The target is a GAF domain-containing protein from Actinomycetes.

Target sequence: MAVYRAPMRSRSDEIDAHATRDRARRLGLCGFGRLTKSPAEQESLNRRVTRFTEVENGSFVWTRDDEGLFWLGRITGPYEYDTDDAAAAVDLVHVRPCDWLAEPLLEPNVPAAVIETFRRGGRNFQQTHHPSVDAETQRIWDSQRET

Starting minibinder sequence: MIIKKVKVTDPDGDEVEIKFIVKEEDGKKAIIVKNEEGNILFKKIIGEPFSGSEPFNKVYGEETLDEVLEELKHEYSEELVKEIKKFLKEYDEN

Every gain, loss or lack of change described here, like every structure, is a computational estimate rather than a measurement.

The first variant, D12S/H74I, is predicted to destabilize the complex severely. In the parent, which for now is the starting design, the binder's loop residue Asp12 forms salt bridges with the target's Arg48 and Arg51 and hydrogen-bonds to Asn124. The binder's His74, in helix 2, rests against the target's His129. The variant has no reliable docked structure, so its contacts cannot be read. Losing a negative charge between arginines is a plausible cause, but the replacement at 74 may contribute.

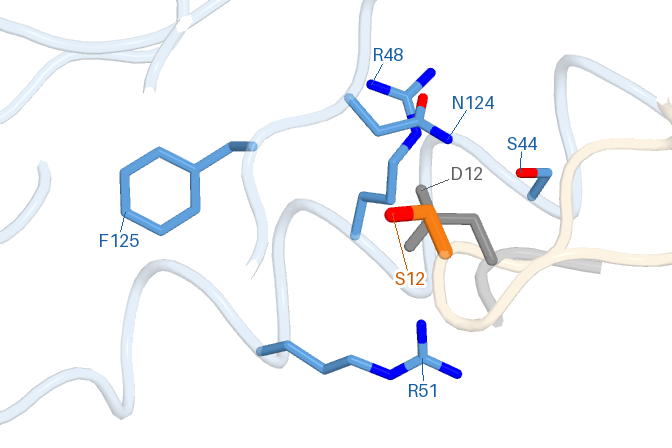
D12S, with the old side chain in gray, the new one in orange and target residues, including Arg48, Arg51 and Asn124, in blue. These views use one predicted model apiece and draw its polar contacts as dashes; the text counts only contacts that most of the models share.

D12K/I40V is expected to hurt badly. Lysine would bring a positive charge to the target arginines that the binder's Asp12 pairs with. The binder's Ile40, in a loop, hydrogen-bonds to the target's Arg119 through its backbone, which valine could in principle also do. Charge repulsion is thus the likelier culprit, although no dependable binding arrangement emerges to confirm it. The parent stays.

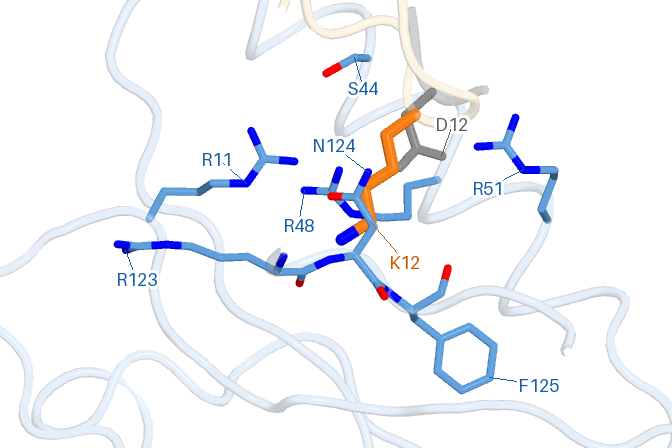
D12K laid onto the parent's pose, with the target's Arg11, Arg48, Arg51 and Asn124.

With P55A, the modelled interface is essentially unchanged. Pro55, in the binder's helix 1, only grazes the target's Ala112 and Glu116, and alanine still brushes Ala112. Such a marginal position apparently has little to lose, and the replacement is not adopted.

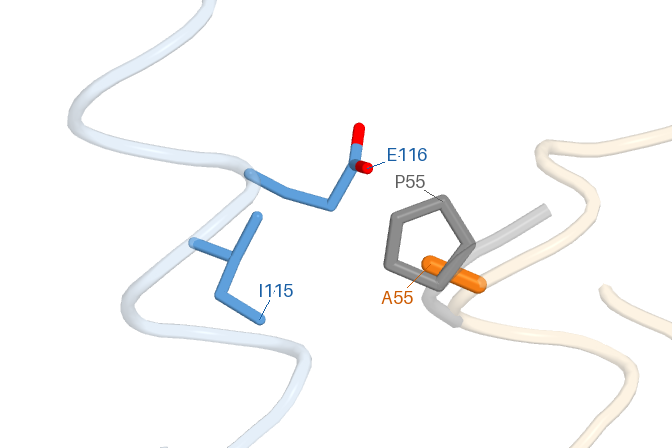
P55A beside the target's Ile115 and Glu116.

The modelled interface deteriorates with D12Q/N39H. The binder's Gln12 hydrogen-bonds to the target's Arg11 and lies against Arg48 and Asn124, but a neutral amide cannot keep aspartate's salt bridges. In another binder loop, His39 retains asparagine's contact with the target's Arg120 and adds Gly121. Elsewhere, the binder's Asp14 and Glu71 lose their salt bridges to the target's Arg48 and Arg120, respectively. The new contacts seem not to repay the lost charge pairs, and neither replacement is kept.

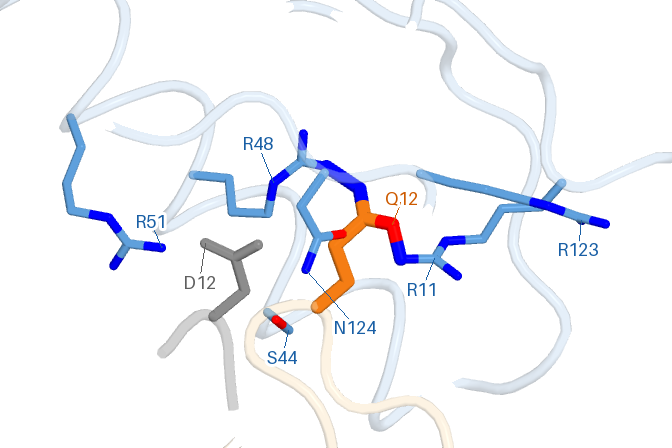
D12Q among the target's Arg11, Ser44, Arg48, Arg51 and Asn124.

E70Y is predicted to stabilize the complex. Glu70, in the binder's helix 2, has no lasting contact with the target, whereas tyrosine packs against the target's His129. An aromatic ring offers a broad, flat surface to a histidine, so the gain probably comes from putting an idle position to use. This variant becomes the parent.

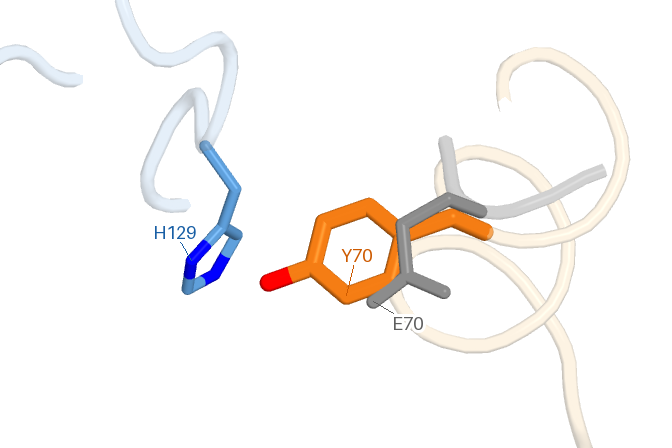
E70Y next to the target's His129.

D14Y is expected to hurt greatly. In the parent, Asp14 on the binder's strand 2 forms a salt bridge with the target's Arg11 and a hydrogen bond with Ser44. With tyrosine there, no credible complex is found. This replacement comes alone, so it accounts for the loss, presumably because a bulky neutral ring cannot stand in for a small carboxylate at this polar site. The parent keeps Asp14.

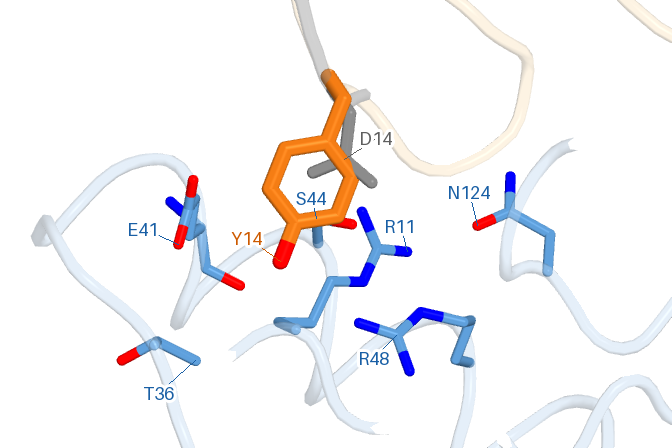
D14Y laid onto the parent's pose, with the target's Arg11, Glu41, Ser44 and Arg48.

Under F56V/E75K, the modelled interface deteriorates sharply. The binder's Phe56, in helix 1, leans on the target's His130, while the smaller valine makes no consistent contact. The binder's Glu75, in helix 2, forms a salt bridge with the target's Arg120 and hydrogen bonds with Thr117 and, through its backbone, Gln126. Lysine keeps only a glancing contact with Arg120, and the binder docks differently. Either the charge reversal or the missing ring could be responsible, and both are discarded.

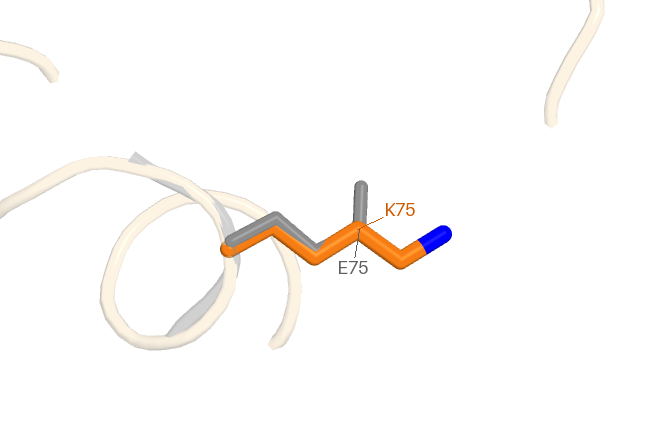
E75K with the old binder laid onto the new pose, where no target residue is near enough to draw.

D12T is predicted to destabilize the complex strongly. The binder's Thr12 keeps the parent's backbone hydrogen bond to the target's Ser44 and still sits against Arg48. However, it gives up the salt bridges to Arg48 and Arg51, and it touches Asn124 without hydrogen-bonding to it. This isolates position 12 and suggests that filling the space is not enough without aspartate's polar interactions. The parent is retained.

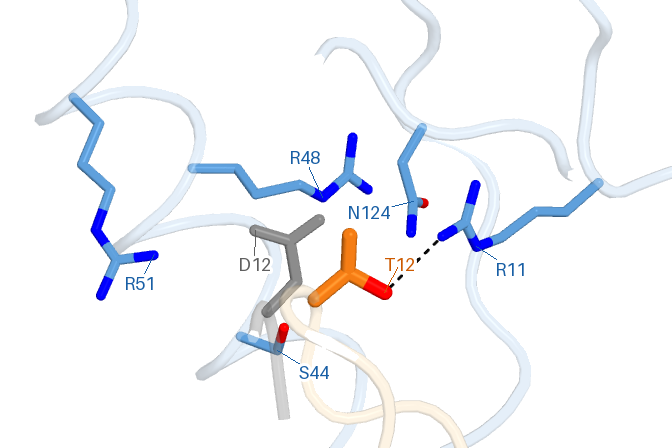
D12T with the target's Arg11, Ser44, Arg48, Arg51 and Asn124.

V59E/E71Q is expected to help. In the binder's helix 1, Val59 simply packs against the target's Ala112. Glutamate extends that contact to Pro111 and hydrogen-bonds to the backbone of Ala112, although it comes near the like-charged Glu136. In helix 2, the binder's Gln71 trades glutamate's salt bridge with the target's Arg120 for a hydrogen bond to the backbone of His129. Bonds to the target's main chain may hold the helices well enough to outweigh these electrostatic costs. The credit cannot be divided, and both replacements enter the parent.

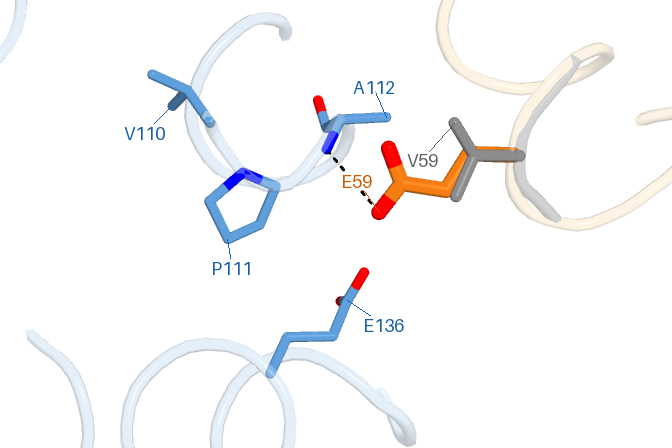
V59E near the target's Val110, Pro111, Ala112 and Glu136.

N39D/L41K is predicted to destabilize the complex substantially. The binder's Asn39 and its strand 4 neighbor Leu41 both rest on the target's Arg120. Asp39 lies against Gly121 instead, while Lys41 stays on Arg120 and hydrogen-bonds to the backbone of Arg120 and Gly121. But the binder shifts, losing the hydrogen bonds from its Asp12 to the target's Asn124 and from its Asn35 to the Arg120 backbone, along with the salt bridge from its Glu37 to Arg9. The local gains appear to cost established contacts elsewhere, and the pair is dropped.

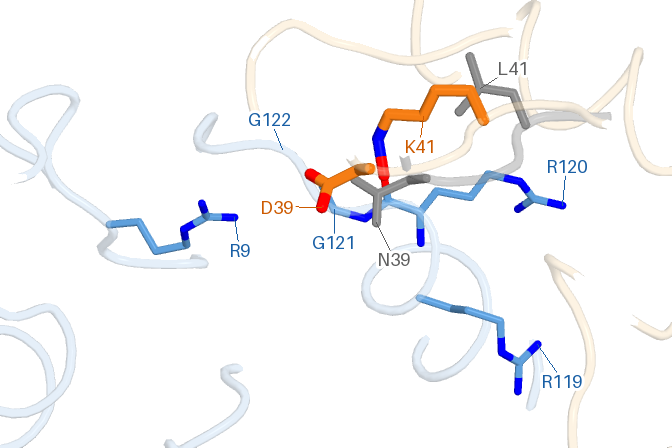
N39D/L41K with the target's Arg9, Arg119, Arg120 and Gly121.

The modelled interface improves with L41M/E67D. The binder's Met41 has less contact with the target's Arg120 than leucine does, and position 67, in helix 2, has no regular target contact before or after. Nearby packing rearranges: the binder's Gln71 settles against the target's Arg120, its Glu75 shifts its packing from Arg120 to Gln126, and its Phe56 eases off His130. These contacts do not clearly explain the gain. Both replacements are carried into the new parent.

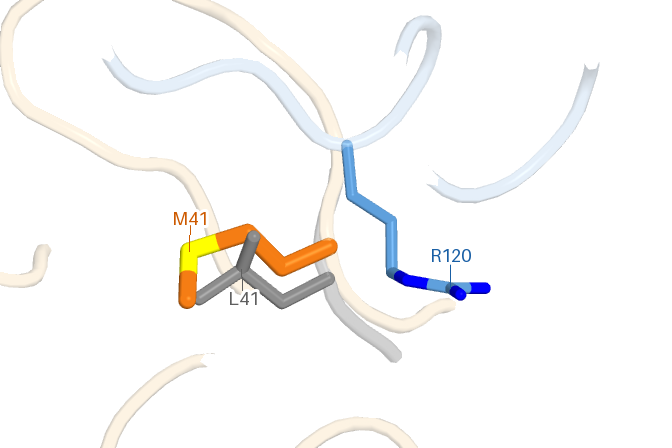
L41M beside the target's Arg120.

D12P/Q71E is expected to hurt. The binder's Pro12 stays against the target's Arg48 and makes a backbone hydrogen bond to Arg47, but loses aspartate's salt bridge to Arg51 and hydrogen bond to Asn124. The binder's Glu71 recovers its salt bridge with the target's Arg120 while giving up the bond to the His129 backbone. Either change could contribute, though D12T already shows that position 12 is sensitive. The parent stands.

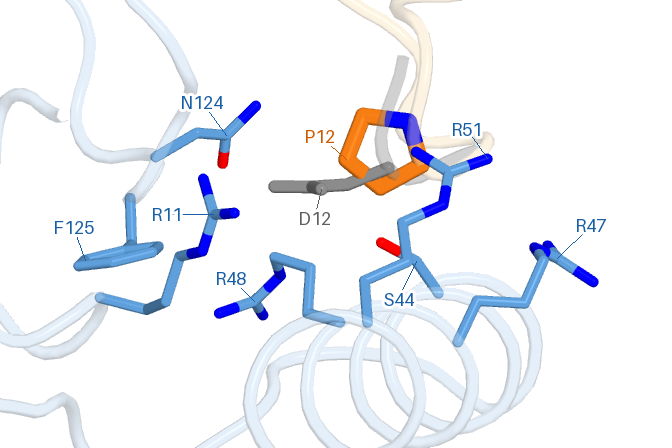
D12P with the target's Arg47, Arg48, Arg51 and Asn124.

D12E is predicted to destabilize the complex. The binder's Glu12 preserves the salt bridge with the target's Arg51 and the packing on Arg48, and its backbone bonds to Ser44 and Arg47. Yet it only presses against Asn124, to which aspartate hydrogen-bonds. Since the charge is the same, the extra methylene probably spoils the geometry, so this site seems to select for length as well as charge. Asp12 remains.

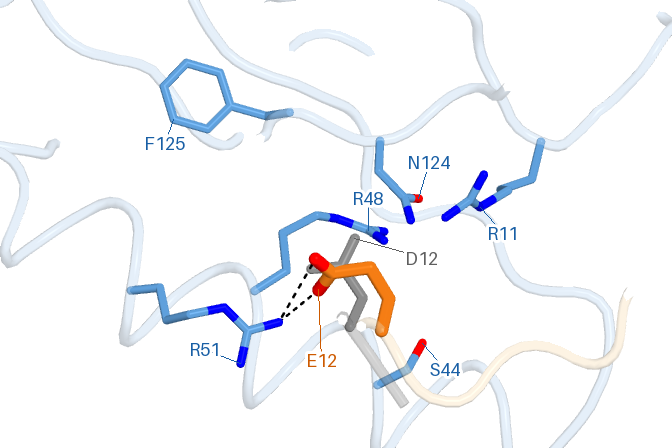
D12E among the target's Ser44, Arg48, Arg51 and Asn124.

With I40E/E75L, the modelled interface deteriorates drastically. The parent's Ile40 makes its backbone bond to the target's Arg119, and its Glu75 engages Thr117, Arg120 and Gln126. No trustworthy docked structure is obtained for the variant. Leucine can supply neither the salt bridge nor the side-chain hydrogen bond of glutamate, a likely cause that also fits the variant containing E75K. Positions 40 and 75 are never changed alone, however, so the blame is uncertain. Neither replacement is adopted.

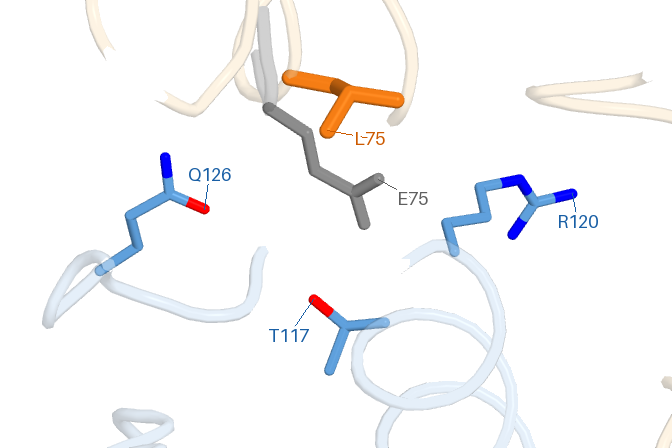
E75L with the target's Thr117, Arg120 and Gln126.

F56Q is expected to hurt considerably. In this parent, the binder's Phe56 only skims the target's Ala112 and His130. Glutamine packs against Pro108 instead, and the binder's Glu59 loses both its packing and its hydrogen bond at the target's Ala112. The ring may therefore help seat helix 1 despite making little direct contact, which would also fit the variant containing F56V. The parent is kept.

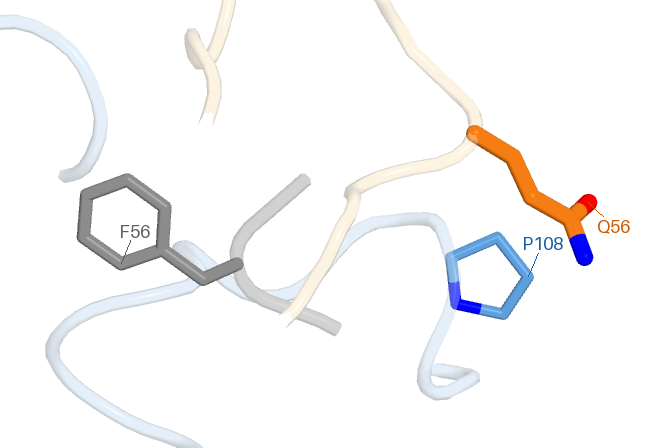
F56Q near the target's Pro108, with the old binder laid onto the new pose.

The best design overall carries L41M/V59E/E67D/E70Y/E71Q. Its modelled interface is confidently placed and greatly improved over the start.

Final sequence: MIIKKVKVTDPDGDEVEIKFIVKEEDGKKAIIVKNEEGNIMFKKIIGEPFSGSEPFNKEYGEETLDDVLYQLKHEYSEELVKEIKKFLKEYDEN

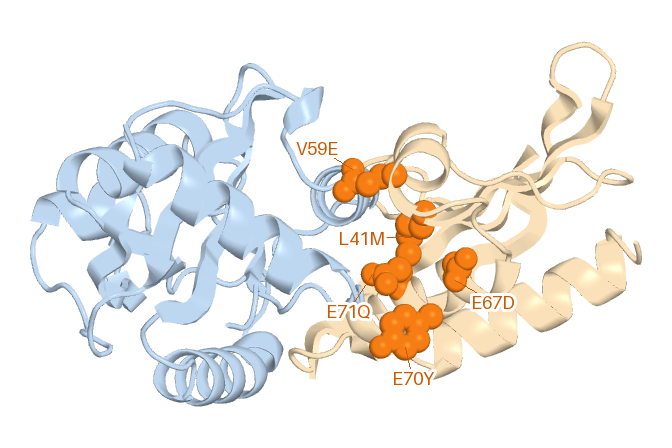
The final complex, with the target in pale blue, the binder in pale orange and the side chains that differ from the start as orange spheres.

Against this target, the predictions favor short acidic side chains facing the arginine-rich patch of Arg11, Arg48 and Arg51. Binder position 12 does best as aspartate, which reaches both the target's Arg51 and Asn124, and position 14 as aspartate facing Arg11, Ser44 and Arg48. They also favor the binder's Glu75 against the target's Thr117, Arg120 and Gln126, though that evidence comes from paired replacements. The binder's Asp10, Asn35, Glu37 and Tyr60 contribute further polar contacts but are untested.

Along the binder's helices, the predictions favor tyrosine at 70 against the target's His129 and phenylalanine at 56. Glu59 and Gln71, which bond to the target's backbone at Ala112 and His129, are favored as a pair, as are Met41 and Asp67 for less clear reasons. The predictions argue against neutralizing or lengthening Asp12, placing a bulky ring at 14 and removing the ring at 56. More tentatively, they disfavor lysine at 12 or 75 and the charged pair N39D/L41K, all of which sit beside target arginines.